Changing a minibinder against a Bro-N domain-containing protein

The target is a Bro-N domain-containing protein from Priestia: MSEFTMKEILTETFKNDVLWRQIHNLNLEEHLFPESLLKELHMEDTYYTAKAAEILGLKNSQPIRNNLAEHRKNVREYVQATRTQNQWTFDYKSLFKMHMYFVLNIKGRVAPKVISHYLGNEAEEIVTESMSKTRDKVINEKRQLSEVGNSSTYDERLEKIEKQLVYHSQLNKLLTLQREYEEANRKVTDWELLMELVNYQLEIAEMRRRELRSEKKQTQLFKESFKKFNEINENNRPSLLKMIFPKNTAHTVNYEETFAEVAAATEVNLDKEESSSQELEDIKKEIEELKQKKKSIENEKESLIKNKKLKKEVYETFEKQLNFLAEKYNTTSFVDEFLNSKGNNPVTIEYKEEK

We start from this minibinder: MSKEEVLEMVDDAIEQAEYIPGKYAREIRKLLRRIRREVENGELPNGYISIDDKQELARLLRKGFKEDERGYEPLLEIVLDLLEAEAAS

Computed backbone of the complex, before any changes:
């Protein structure tokens, strides 16, 4: 039989305690067992708030009362000191819990709310575990899983989250590239529609000019025909000389030549009217403006198509590279391999298609 | 995680950051207060905190942790819990 020291008793009692783990994680274990604490703690003793404060090395009991107040529910439930009307009563366990709390708060510079967070997380785990314990005991006898060492140092956790954020940033880059391709494609589509519209507007304007000229030609044809008819009637009027020399003065109508004369005169007069017509000049101006617009629009074609092809190739190359890395490393190494291939600079990734 | 749970963890991180001196802690406090307003404004595709703000927070924490590992570890515990929970959503 061997007697156990108070230090050995406390170590065995609290080795799995959440605050004990946090003290070791923060390298504060040198503060766990001050001589004054070990000399005063006895398994059968109880301590009132004032004595507890003295044992913990506090100036007064106010820090204990403040941290066991109603707004510190998790701390109060963890410590489990007994409250009488004006005092808290501690046993050696509850007093050591309070000691660990102050080691974290004072020596570790851990805010009270963060310590409460540690205690709240532990309470939730205990409840979840007890609710599932009965079923899991039967199942666990059939599996032997090698425990993977806990690699949860803060540096390793931060590195893991940094890698995940890089991966998510690359996915956002893919979305940006998709939007750029869609924009480039939309610009080509808009150009095609604009060309169709301008061509249609030109077709309509040319038709309007032809119709107006045809209408004026028809009107002018009637005018010239009437004018020529009057000339023929006046030349055939009887005169004193024609009554004397009828055979030599008789006039025969050559209808084919007359129609040719009327047609020629009609074209000449229509050309004169076209030069001075505000309606025809407005239409000609519209046609010229549309032709200049069409020429300007055509000059953009190759640039827009080249840009669309470029944006498509960049998007598809980046998508393939991202999917290939995700598929090749469906384990924890995907982000590591991406970063080792200079993944912090994703613009250059598109030139490395495999290997 | 709910909006209220994210706000609570951000508030916890702000409180812990008050215990840490130095320029990186000051920048972290400014960023966390901006993140708090961002969370109040509503849900984003990747949770309540933008990826840019998450990356900046991780960057500042890395630098602060290098200068004072012990002083920053309680803050890292809260922030890593938060970021890991946001990544799981």
């Amino acid at each position: 039989m061997s007697e156990f020291t108070m230090k050995e008793i406390l170590t065995e009692t609290f080795k799995n305690d959440v605050l004990w783990r946090q003290i070791h994680n923060l390298n504060l274990e040198e503060h766990l067992f001050p001589e004054s604490l070990l000399k005063e703690l006895h398994m059968e003793d109880t301590y009132y708030t004032a004595k507890a404060a003295e044992i913990l090395g506090l100036k007064n009991s106010q820090p204990i009362r403040n941290n066991l107040a109603e707004h510190r529910k998790n701390v109060r439930e963890y410590v489990q000191a007994t409250r009488t009307q004006n005092q808290w009563t501690f046993d050696y366990k509850s007093l050591f819990k309070m000691h660990m709390y102050f080691v974290l708060n004072i020596k570790g510079r851990v805010a009270p709310k963060v310590i409460s967070h540690y205690l709240g997380n532990e309470a939730e785990e205990i409840v979840t575990e007890s609710m599932s314990k009965t079923r899991d005991k039967v199942i666990n006898e059939k599996r032997q899983l090698s425990e993977v060492g806990n690699s949860s140092t803060y540096d390793e956790r931060l590195e893991k989250i940094e890698k995940q954020l890089v991966y998510h940033s690359q996915l956002n880059k893919l979305l940006t590239l998709q939007r750029e391709y869609e924009e480039a494609n939309r610009k080509v589509t808009d150009w095609e529609l604009l060309m169709e519209l301008v061509n249609y507007q030109l077709e309509i304007a040319e038709m309007r000019r032809r119709e107006l000229r045809s209408e004026k030609k028809q009107t002018q044809l009637f005018k010239e025909s009437f004018k020529k008819f009057n000339e023929i009637n006046e030349n055939n009027r009887p005169s004193l000389l024609k009554m004397i020399f009828p055979k030599n003065t008789a006039h025969t109508v050559n209808y084919e030549e007359t129609f040719a004369e009327v047609a020629a005169a009609t074209e000449v007069n229509l050309d004169k009217e076209e030069s001075s017509s505000q309606e025809l000049e407005d239409i000609k101006k519209e046609i010229e403006e549309l032709k200049q617009k069409k020429k300007s629009i055509e000059n953009e074609k190759e640039s827009l198509i080249k840009n669309k092809k470029l944006k498509k190739e960049v998007y598809e190359t980046f998508e393939k590279q991202l999917n290939f890395l995700a598929e090749k490393y469906n384990t924890t190494s995907f982000v590591d391999e991406f970063l080792n291939s200079k993944g912090n600079n994703p613009v250059t990734i598109e030139y490395k298609e495999e290997k | 995680m709910s909006k209220e749970e994210v706000l609570e963890m951000v508030d916890d991180a702000i409180e812990q950051a008050e215990y840490i001196p130095g320029k990186y802690a000051r920048e972290i406090r400014k960023l966390l207060r901006r993140i708090r307003r961002e969370v109040e404004n509503g849900e984003l595709p990747n949770g309540y905190i933008s990826i840019d703000d998450k990356q900046e927070l991780a960057r500042l924490l890395r630098k602060g942790f290098k200068e004072d590992e012990r002083g920053y570890e309680p803050l890292l515990e809260i922030v890593l819990d938060l970021l890991e929970a946001e990544a799981a959503s």

Every structure and outcome here is a model's prediction, with none measured by experiment.

We begin with L80N, in the binder's fourth helix, and it ranks far lower than the start. The leucine rests against the target's Y154, R157 and L158, whereas with asparagine the binder cannot be placed reliably. A short polar amide is probably a poor partner for that ring and those carbon chains. The start remains our working design.

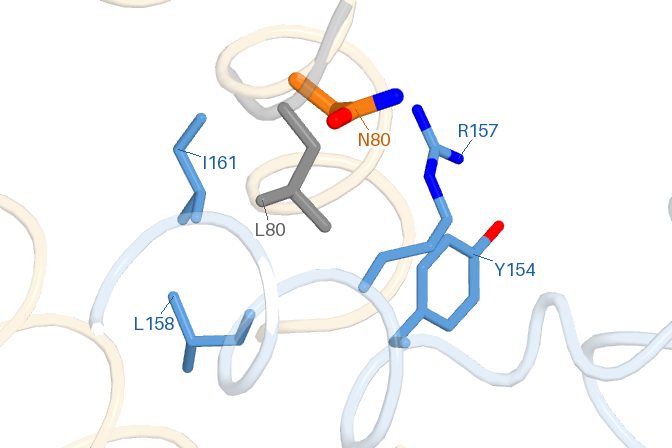
L80N laid onto the earlier design's pose, with the old side chain gray, the new one orange and target residues Y154, R157, L158 and I161 blue. In every panel, a dashed line is a polar contact in that particular model; the text counts only contacts that most of the models share.

Next, E8H in helix 1 comes with A58V in helix 3, and the pair ranks far higher. Histidine reaches the target's H71, where glutamate had no lasting partner. Alanine only grazed target L158 and E162, while the larger valine settles against E162. The binder also moves, its D12 gaining a hydrogen bond to target H71 and its E15 one to target N66, though its R62 loses a salt bridge to target D155. We cannot credit either change alone, and both go forward.

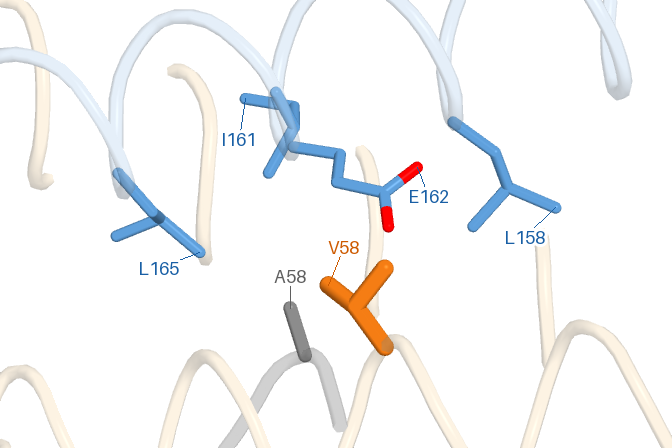
A58V with target residues L158, I161, E162 and L165.

Combining N46Y, in a loop, with L80M gives a variant that ranks worse than the working design. Asparagine just brushed target N172; tyrosine lies against H168, L171 and N172. Methionine keeps leucine's partners and adds target I161. But the binder's E15, Y19 and R70 lose hydrogen bonds, which may outweigh the added packing. Neither change is kept.

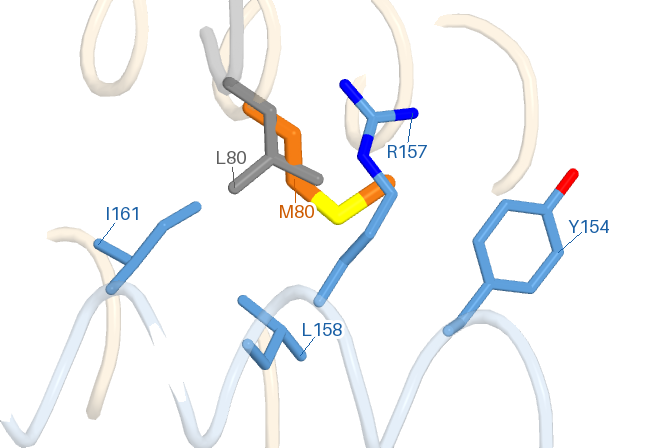
L80M among target residues Y154, R157, L158 and I161.

With R70L, in helix 4, the design ranks far worse. Arginine hydrogen-bonds to the backbone of target G108 and leans on R109. Leucine's side chain cannot make that bond and only skims the loop. Helix 1 contacts go too, so the arginine may help hold the whole binder in position. It stays.

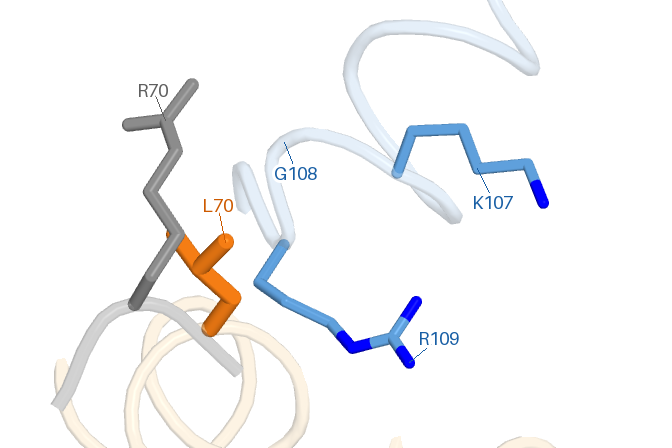
R70L beside target residues K107, G108 and R109.

Y19R, in helix 1, ranks lower. Tyrosine sits against target I106, with its backbone hydrogen-bonded to target R109. Arginine finds no lasting partner, and the binder shifts. A ring probably suits the nonpolar isoleucine better than a flexible, charged chain does, and we keep the tyrosine.

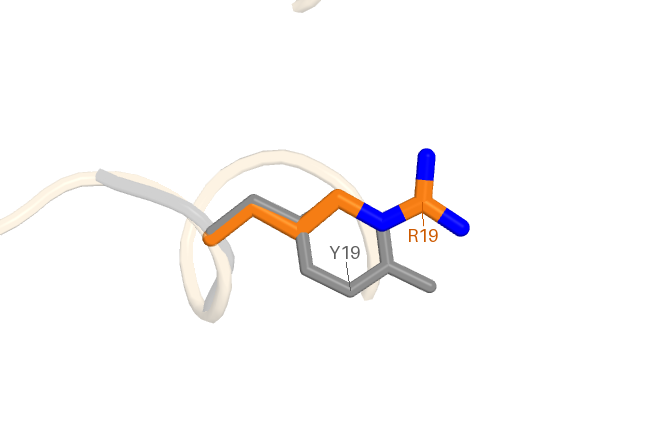
Y19R, with the old binder laid onto the new pose.

Now take Q16E in helix 1 and Q55E in helix 3, which together rank far lower. Position 16 loses its hydrogen bond to target N105 and its contact with P112, while position 55 still meets target L165. The binder moves, and its D12 lets go of target H71 and R72. The contacts cast suspicion on position 16, but the changes are not tested separately. Both are dropped.

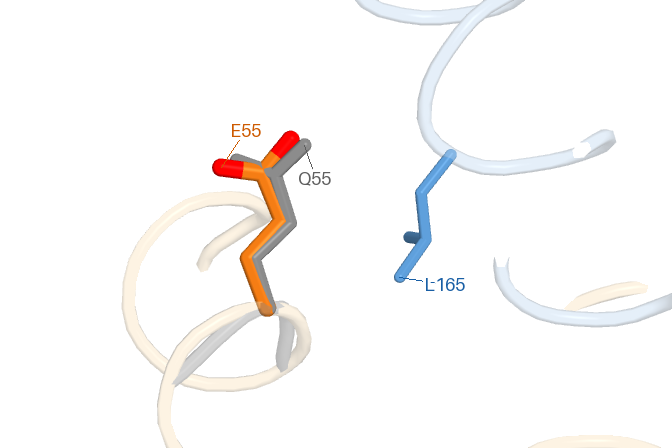
Q55E beside target L165, with the old binder laid onto the new pose.

Reversing a charge in helix 1 with E18R makes the design rank worse. Glutamate forms a salt bridge with target K59, whereas arginine holds on to nothing and the binder sits differently. Losing that attraction is a plausible cause, and E18 remains.

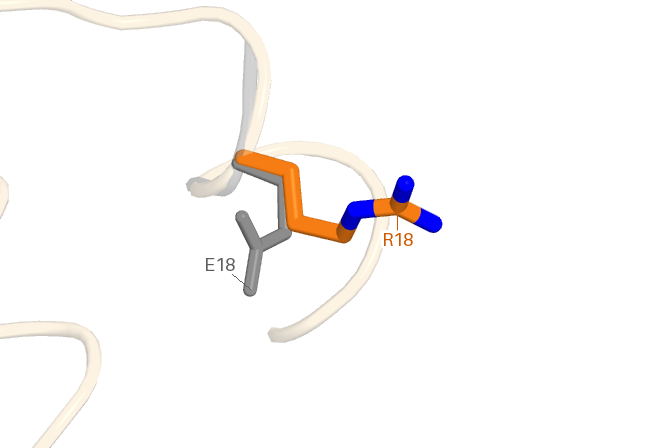
E18R, with the old binder overlaid on the new pose.

Back at position 8, H8L ranks higher. Histidine and leucine both lie against target H71, so the contacts do not explain the gain. Perhaps a nonpolar side chain is easier to bury against that ring. L8 joins the working design.

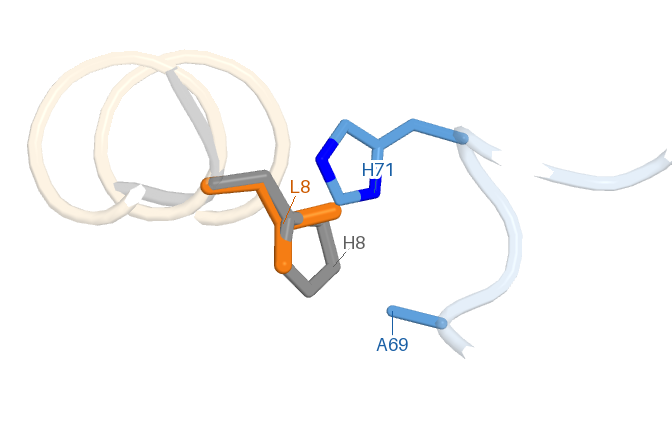
H8L near target A69 and H71, with the old binder laid onto the new pose.

D81E, in helix 4, ranks far worse. Aspartate forms salt bridges with target K113 and R157; glutamate makes only glancing contact with R157, and some helix 1 contacts disappear. The charge is the same, so the extra carbon probably puts it in a less useful place. We keep aspartate.

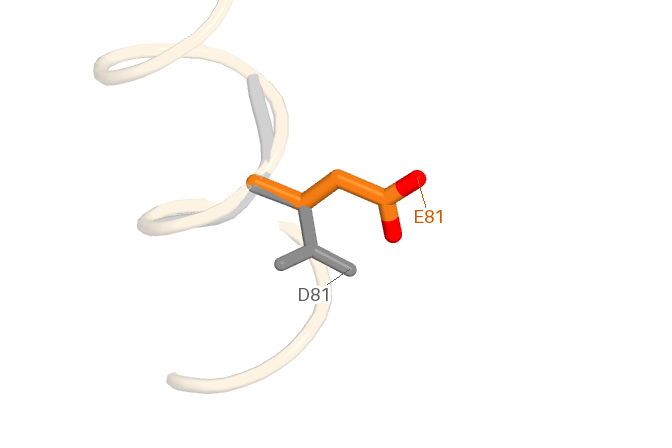
D81E, with the old binder placed on the new pose.

One helical turn away, the variant E77R ranks far lower. Glutamate touches target A111, hydrogen-bonds to Y154 and pairs with the charge of R157. Arginine still bonds to Y154, but the salt bridge is gone, and the binder's L8 and D12 leave target H71 as it moves. This basic patch seems to need an acid, so the working design is unchanged.

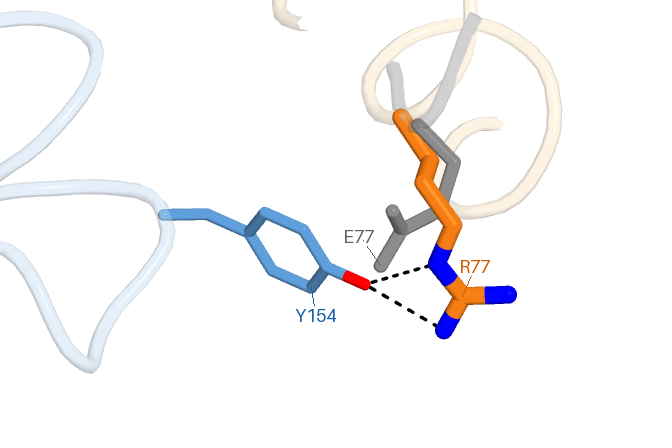
E77R beside target Y154, with the old binder laid onto the new pose.

In helix 3, K54L ranks about the same. Either side chain rests on target L165, which suggests that lysine's carbon chain already supplies what leucine offers. The lysine stays.

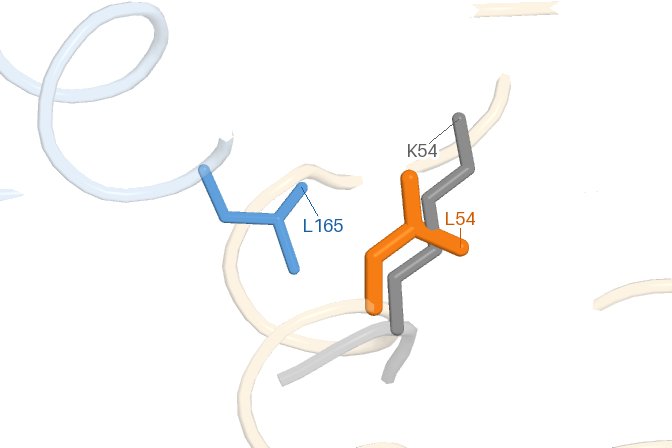
K54L next to target L165.

With E77Q, the design ranks far worse. Glutamine is about glutamate's size and keeps the hydrogen bond to target Y154, yet the salt bridge to R157 is lost and the binder moves again. Since both the neutral and the positive replacement keep that hydrogen bond, the negative charge is probably what matters. E77 is retained.

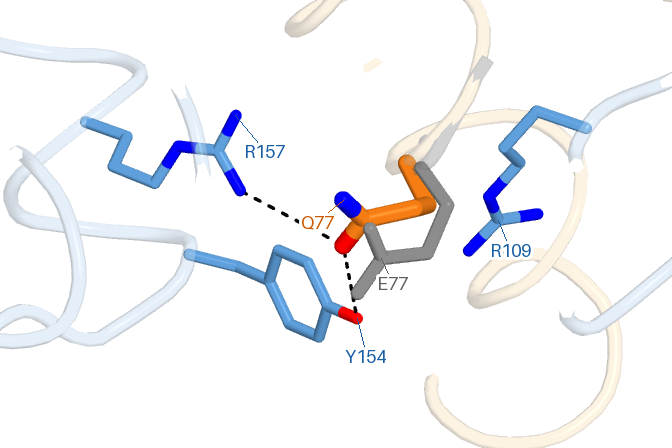
E77Q with target R109, Y154 and R157, the old binder laid onto the new pose.

Shortening a helix 1 side chain with E18D gives a variant that ranks far lower. In the current working design, glutamate only brushes target K59. Aspartate has no lasting contact, and the binder's E15 loses its hydrogen bond to target N66. Reach may matter here as well as charge, but these small differences hardly explain so large a drop. We keep glutamate.

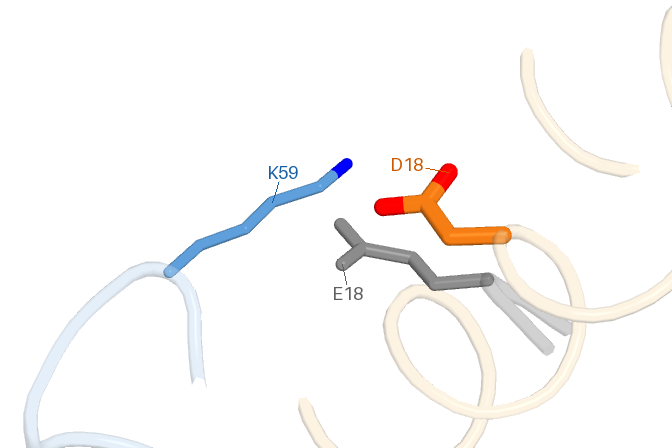
E18D near target K59.

On the same helix, E15F ranks better. Glutamate touches target P63 and hydrogen-bonds to N66 and N67. Phenylalanine gives up those bonds and nestles among target L58, P63, F102 and I106. Covering this hydrophobic patch probably repays the loss, and the change is carried forward.

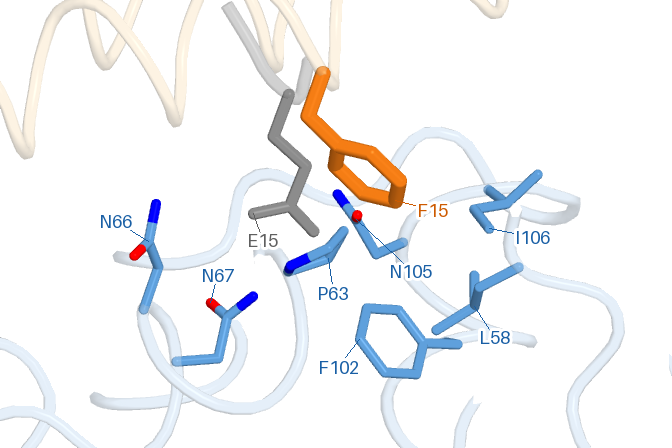
E15F among target residues L58, P63, N66, N67, F102, N105 and I106.

The best design overall carries E8L, E15F and A58V, and ranks far higher than the start, with a confidently predicted interface: MSKEEVLLMVDDAIFQAEYIPGKYAREIRKLLRRIRREVENGELPNGYISIDDKQELVRLLRKGFKEDERGYEPLLEIVLDLLEAEAAS

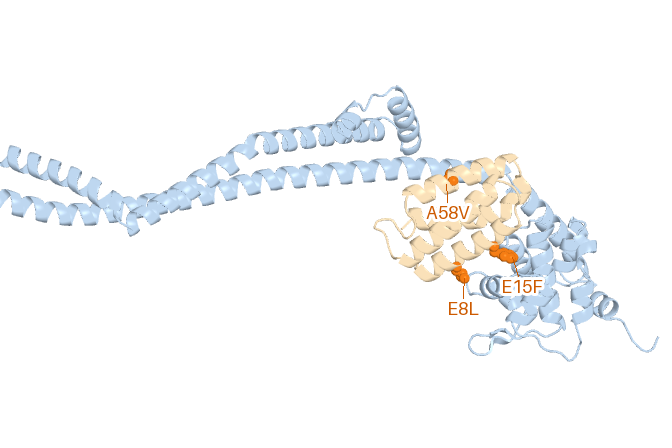
The whole final complex, with the target pale blue, the binder pale orange and side chains that differ from the start as orange spheres.

So what does this target want from a binder? On helix 4, the predictions favor leucine at 80 against target Y154, R157 and L158, with glutamate at 77 and aspartate at 81 facing target K113 and R157. They also favor arginine at 70, bonding to the backbone of target G108.

On helix 1, they favor leucine at 8 against target H71, aromatic rings at 15 and 19 on the hydrophobic surface around target I106, and glutamate at 18, with the binder's D12 and Q16 supplying hydrogen bonds. Helix 3 lies along target E162 and L165. Lysine or leucine serves at 54, and valine fits at 58, though its own contribution is never isolated.

The predictions argue against a small polar residue at 80, removing the negative charge at 77, arginine at 18 or 19, and leucine at 70. They also warn against treating aspartate and glutamate as interchangeable, since position 81 prefers the shorter acid and position 18 the longer.